Biochemist: An arginine sits near the start of our target, an Acinetobacter HigB family toxin, beside a patch of strand isoleucines.

The target: MRLIGQGKLLTLKMVNSEIQSWLCSWVAEVKHAKWKSAEQVLEQYPLSAKEVSKGVFEFHIRDHTFSILLNINFTQSIAIIAEIKVRDHD

The starting minibinder: SISFLNLPKEIVNVIEEMVKEAEKYLKSGKGKEYAEEKKILIIAIAEDYFPEEAVEKLKKMSIKEELKFVKKQIKKYRKANQ

Modelled complex:
């Protein structure tokens, strides 16, 4: 897919090498993905992704307090990083 | 300044869908949050394609001003690509 908003990830990539490695892999996977439906997204990320509204996916980065909101247009094959969310501590 | 003429077609198509959805929500009178969500996404696209100064002007527009401006750019794009 065409990935929009990668600049929003810059601060997170500087947190530590584990986050940087996960984000670099995730970005590559999204760019190479040919998802046609929400089901295909969730099949590829069964533990880390959930659809929070139609076409909007929340990706939880393992063992971290933040997540990425990704808005996907399947027809145009475009994915937009809409927001980086910081979870409340629990 | 912001001009859509050099944008990929797929990007213009997505922006157009967002504009149509935002206008639908605004006409309902109770969809302002959803219309503002579409504004946020349009700005996210603009940040990737246009200089920061141009994007800042877009951010300062009201939702109605932004939609009017973006519709004008889409119309120019469609005319240029007939």
């Amino acid at each position: 897919m065409r990935l929009i908003g990668q600049g929003k990830l810059l601060t997170l990539k500087m947190v530590n090498s584990e986050i940087q490695s996960w984000l670099c892999s995730w970005v590559a996977e999204v760019k190479h993905a040919k998802w046609k439906s929400a089901e295909q997204v969730l099949e590829q990320y069964p533990l880390s992704a959930k659809e929070v509204s139609k076409g909007v996916f929340e990706f939880h980065i393992r063992d971290h307090t933040f997540s990425i909101l990704l808005n996907i247009n399947f027809t145009q094959s475009i994915a937009i990083i809409a927001e980086i969310k910081v979870r409340d501590h629990d | 300044s912001i001009s859509f003429l050099n944008l990929p077609k797929e990007i213009v198509n997505v922006i157009e869908e967002m504009v149509k959805e935002a206008e639908k929500y605004l006409k309902s009178g109770k969809g302002k949050e959803y219309a503002e969500e579409k504004k946020i996404l349009i700005i996210a696209i603009a940040e990737d394609y246009f200089p920061e100064e141009a994007v800042e002007k877009l951010k300062k527009m009201s939702i109605k001003e932004e939609l009017k401006f973006v519709k004008k750019q889409i119309k120019k794009y469609r005319k240029a690509n007939q």

Structural biologist: That is target R2, and the patch is I4, I78 and I80. The binder's first two helices lie across them. All structures and binding changes here are computed, not measured.

Biochemist: Each mutant carries binder swaps on the working design, the best so far. Take P8Y/L41V/A44M/D48M. P8 rests on target R2, L41 on N71 and A82, and A44 grazes I4, K8, I80 and I81. D48 packs against I4 and hydrogen-bonds to G5's backbone. Does it lose affinity?

Structural biologist: Yes, the predicted loss is large, with no reliable pose. Methionine cannot replace D48's hydrogen bond, though any of these swaps could contribute.

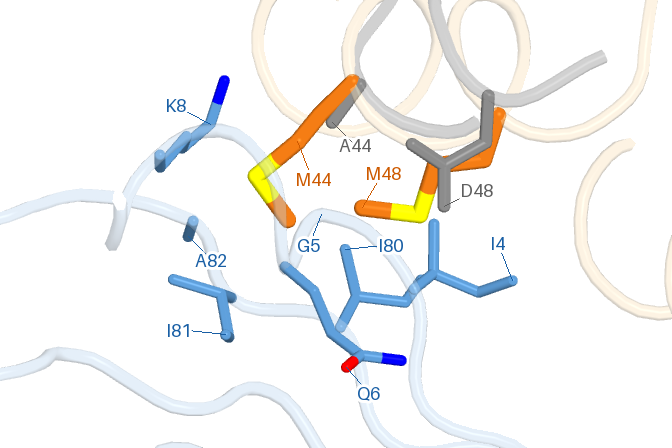
D48M and A44M overlaid on the earlier pose near target I4, G5, K8 and I80, with old side chains gray, new ones orange and target residues blue. Each close-up shows one of several predicted models, with close polar atoms joined by dashes; the text counts only contacts that most of the models share.

Biochemist: What's the outcome of I11V/N13D/E37A/A44G? I11 packs on target R2, I4 and I78, N13 hydrogen-bonds to Q76, E37 brushes V56, and A44 borders the patch.

Structural biologist: A steep predicted reduction, and the placement becomes uncertain. Glycine may weaken helix 2, while aspartate loses N13's hydrogen-bond donor.

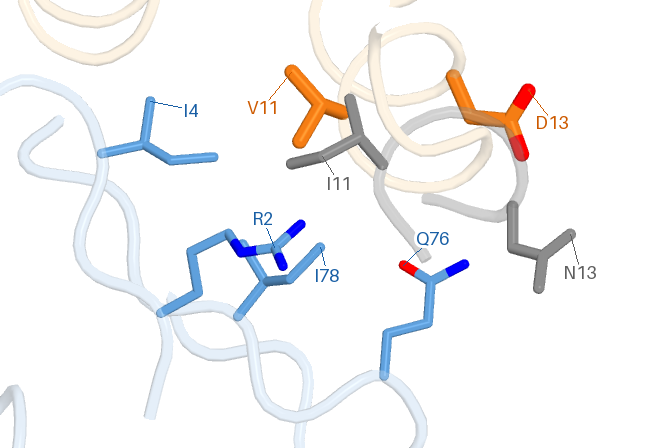
I11V and N13D with target R2, I4, Q76 and I78.

Biochemist: M18 grazes target I80, and I45 packs against it. Should I worry about M18K/I45M?

Structural biologist: Yes, predicted binding worsens sharply, without a dependable pose. Lysine brings charge near a hydrophobic surface, and flexible methionine may fit less snugly.

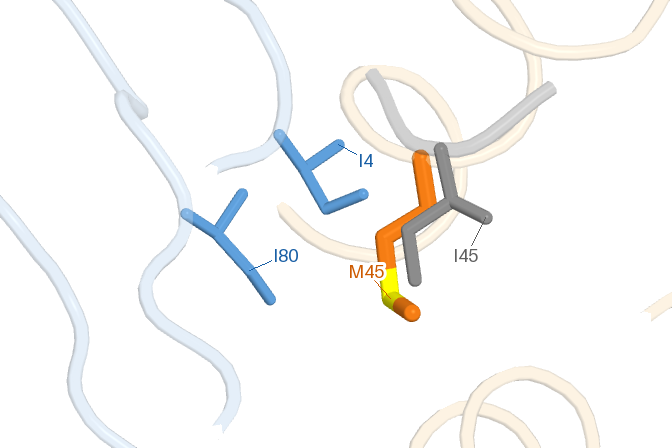
I45M with target I4 and I80.

Biochemist: I11W/N13Q/M18I/D48H changes residues facing target I78, Q76, I80 and G5, respectively. Is affinity lost?

Structural biologist: Heavily, in the prediction, and no clear complex forms. Tryptophan may crowd the isoleucines, but both polar contacts are altered too.

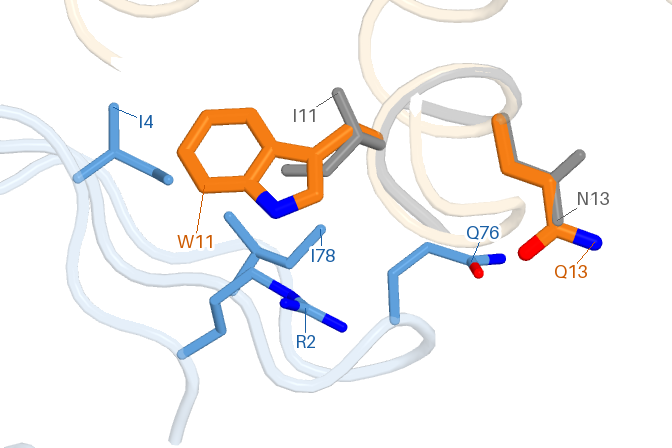
I11W and N13Q overlaid on the earlier pose near target R2, I4, Q76 and I78.

Biochemist: V14 nestles against target N73, Q76 and I78, and E17 hydrogen-bonds to N73. What comes of V14L/E17R/A44Q/D48E, which also changes the pair beside target I4?

Structural biologist: Much weaker predicted binding, with no trustworthy pose. Every replacement is longer, so crowding is plausible.

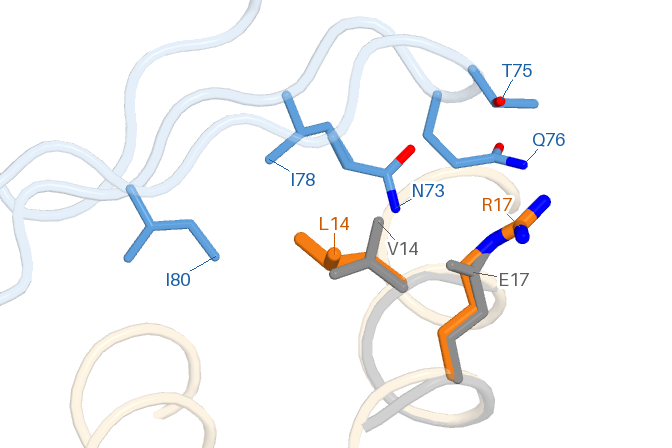
V14L and E17R overlaid on the earlier pose near target N73, Q76 and I78.

Biochemist: Might P8K/E17R/I40V/D48S wreck binding? P8, E17 and D48 meet target R2, N73 and G5, while I40 skims A82.

Structural biologist: Yes, a severe drop is predicted, and the docking is unresolved. Two acids disappear and two bases arrive, probably unwelcome near target R2 and K8.

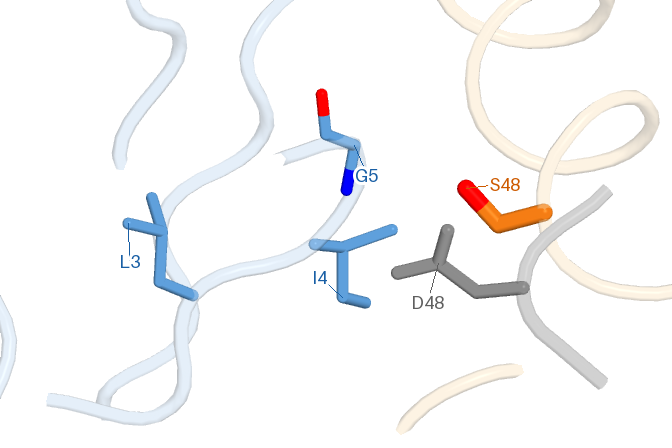
D48S with target L3, I4 and G5.

Biochemist: In helix 2, E37 only brushes target V56, and K39 has no lasting contact. Does E37K/K39R lose affinity?

Structural biologist: No, it gains predicted affinity and becomes the working design. Neither new residue steadily touches the target, so contacts don't explain the gain.

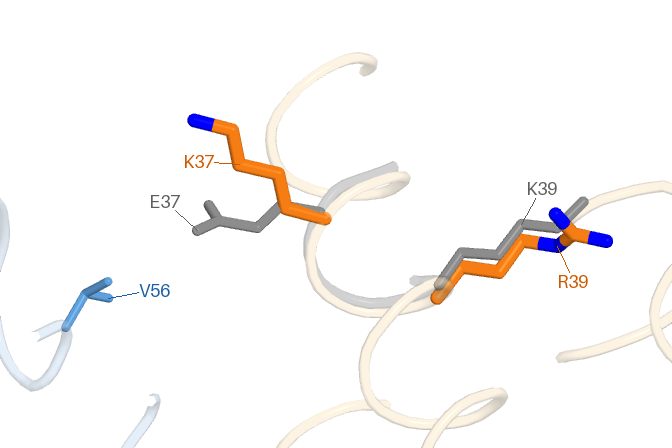
E37K and K39R with target V56.

Biochemist: What about P8Q/V14L/A44L/Y49Q? P8 meets target R2, V14 meets I78, A44 grazes I4, and Y49 packs on it.

Structural biologist: A large predicted reduction, with no convincing pose. Glutamine removes the aromatic cover from target I4, and the leucines may be too bulky.

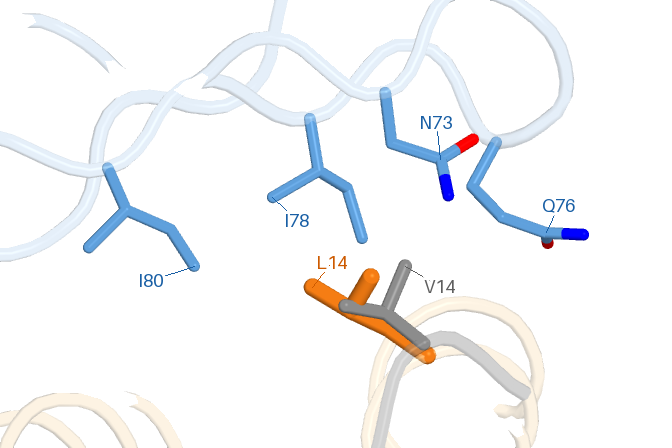
V14L with target N73, Q76, I78 and I80.

Biochemist: E10 forms a salt bridge with target R2. Should I fear E10D/I40V/A44L/D48K, which also changes the residues beside A82, I80 and G5?

Structural biologist: Yes, modelled binding falls steeply and the pose is uncertain. Aspartate may not reach target R2, and lysine reverses D48's charge near target K8.

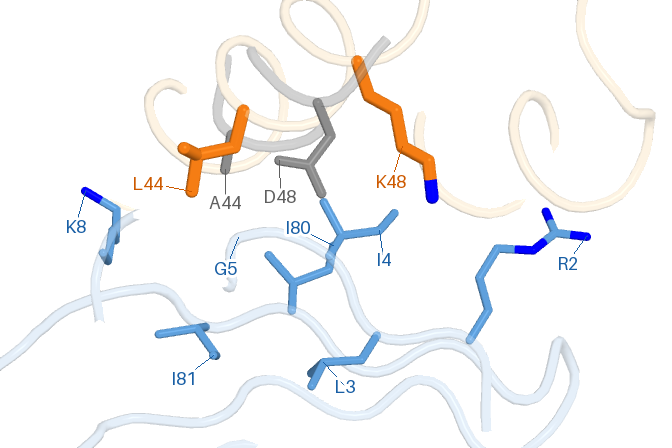
D48K and A44L with target I4, G5, K8 and I80.

Biochemist: M18 lightly touches target I80, while K37 has no steady partner. Does M18I/K37E cost affinity?

Structural biologist: No, predicted affinity is preserved, and the working design stays. I18 still grazes target I80, and E37 makes no lasting contact. Lysine at 37 seems dispensable, unless M18I offsets its loss.

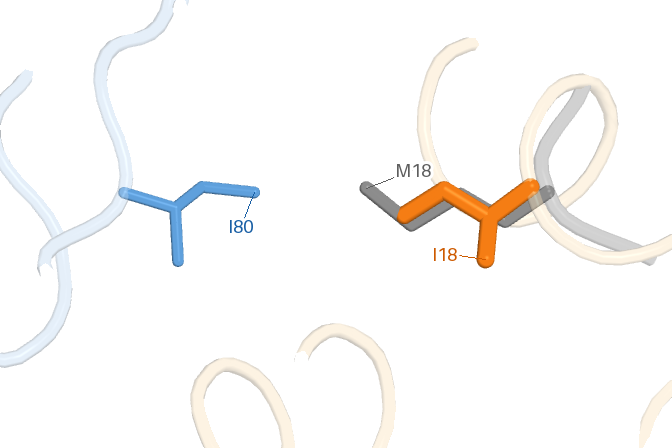
M18I with target I80.

Biochemist: And the outcome of I40V/A54D/F69V/I74V? I40 skims target A82; the others, in helices 3 and 4, make no steady target contact.

Structural biologist: A predicted improvement, and all four are carried forward. V40 still skims A82 and the rest stay off the interface, leaving the gain unexplained. L41 now also packs on target I80, but no single swap can take credit.

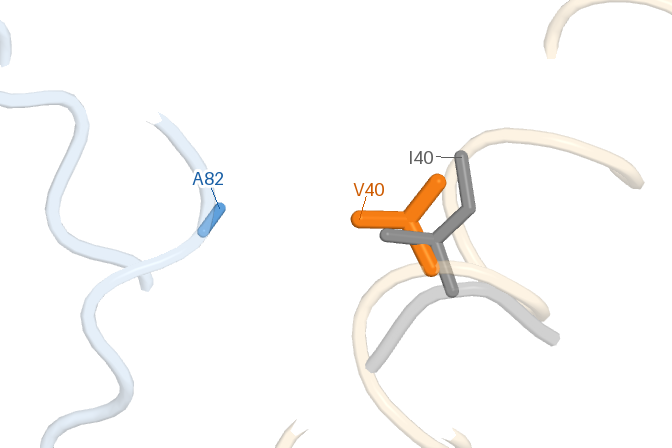
I40V with target A82.

Biochemist: Is V14P/L41F/D48A/Y49I a worry? V14 sits on target I78, L41 on N71, I80 and A82, and D48 and Y49 on I4.

Structural biologist: Yes, predicted binding is far worse, with no settled pose. Proline probably disrupts helix 1, and alanine forfeits the side-chain bond to target G5.

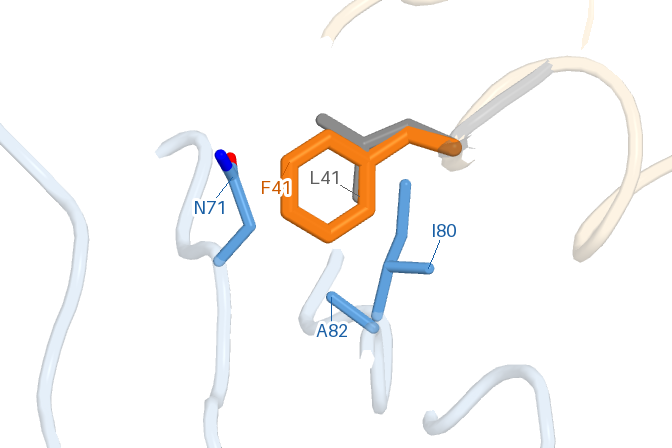
L41F overlaid on the earlier pose near target N71, I80 and A82.

Biochemist: E10, E17 and I45 engage target R2, N73 and I80; K38 has no regular partner. Does E10A/E17Y/K38P/I45F lose affinity?

Structural biologist: Yes, a great deal by prediction, and no reliable complex emerges. Alanine cannot form the salt bridge, proline may bend helix 2, and the rings may crowd the interface.

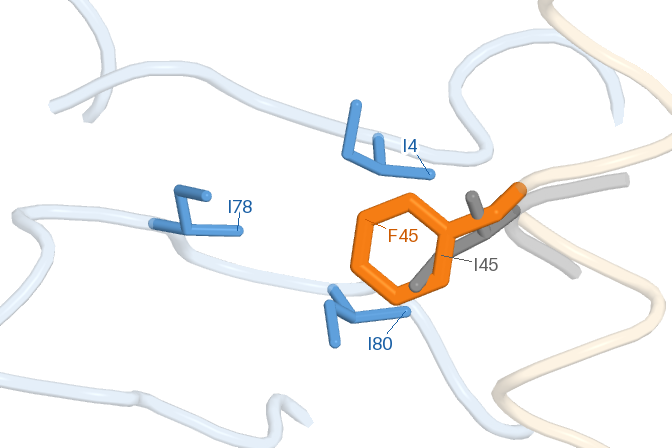
I45F with target I4, I78 and I80.

Biochemist: What does I11Y/E17Y do? I11 lies on target R2, I4 and I78, and E17 bonds to N73.

Structural biologist: It greatly reduces predicted binding and leaves the placement doubtful. Tyrosine may be too large at 11, or a poor substitute for the carboxylate at 17.

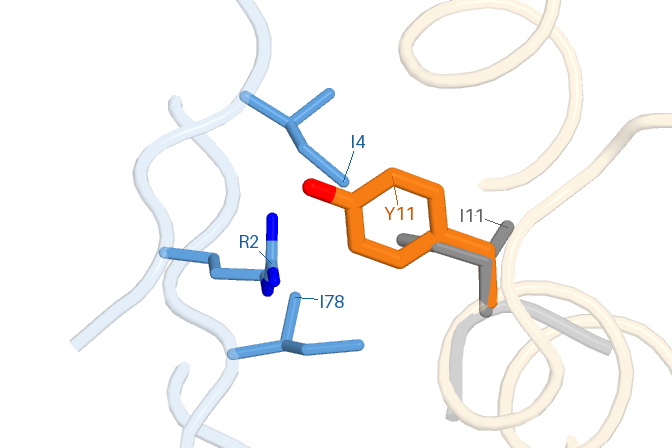
I11Y with target R2, I4 and I78.

Biochemist: Should I worry about I11V/V70S? It changes that same isoleucine, plus V70, off the interface in helix 4.

Structural biologist: No, it seems to leave predicted binding alone, and we keep the working design. V11 packs only on target I78, but binder I45 now reaches I4, perhaps compensating. So the earlier mutant containing I11V probably suffered from its other swaps.

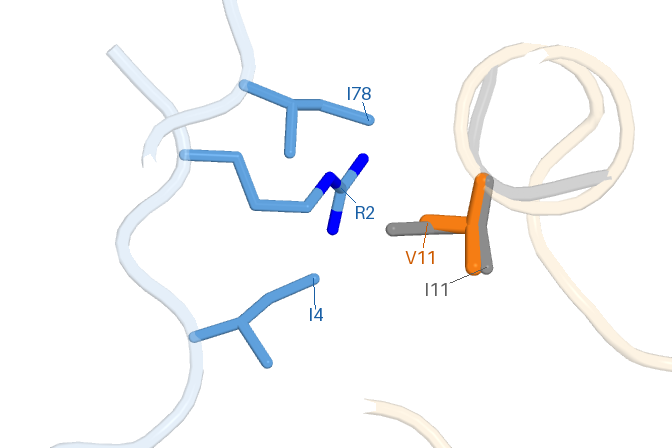
I11V with target R2, I4 and I78.

Biochemist: E47 forms a salt bridge with target K8. Does I11F/E47P, again changing the residue over R2, I4 and I78, lose affinity?

Structural biologist: Yes, the computed loss is large, with no credible pose. Proline removes the bridge and strains the helix. Every mutant with a ring at 11 fares badly, suggesting limited room, though each has other swaps.

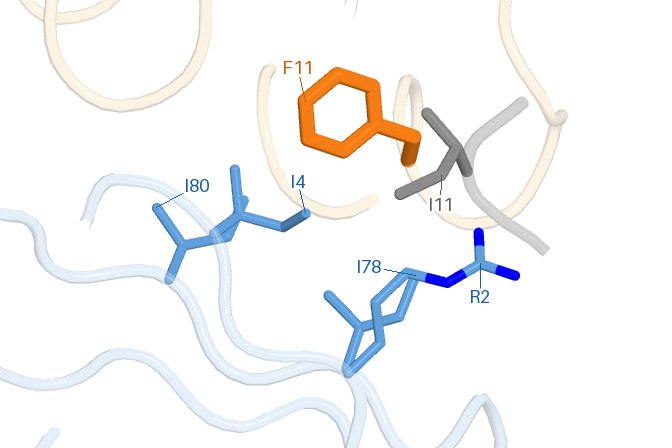
I11F with target R2, I4, I78 and I80.

Biochemist: Which design comes out best?

Structural biologist: The one carrying E37K/K39R/I40V/A54D/F69V/I74V. It is predicted to bind better than the start, with a confidently modelled interface that retains the original main contacts.

Its sequence: SISFLNLPKEIVNVIEEMVKEAEKYLKSGKGKEYAEKKRVLIIAIAEDYFPEEDVEKLKKMSIKEELKVVKKQVKKYRKANQ

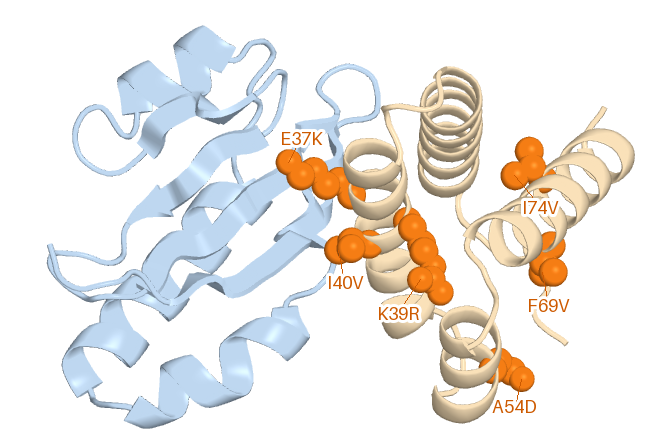
The final complex, with the target pale blue, the binder pale orange and side chains that differ from the start as orange spheres.

Biochemist: So what does this target want?

Structural biologist: The predictions favor a compact aliphatic core: binder I11, V14, L41 and I45 over target I4, I78, I80 and A82, with Y49 covering I4 and P8 against R2. Around it, they favor acids at 10 and 47 for target R2 and K8, and hydrogen bonds from N13 to Q76, E17 to N73 and D48 to G5's backbone. Valine appears acceptable at 11, and isoleucine at 18.

The gains come from swaps at or beyond the rim. The predictions argue against aromatics at 11, replacing the small alanine at 44, prolines within the contact helices, and losing the interface acids, although those swaps always come in groups, so their individual costs remain uncertain.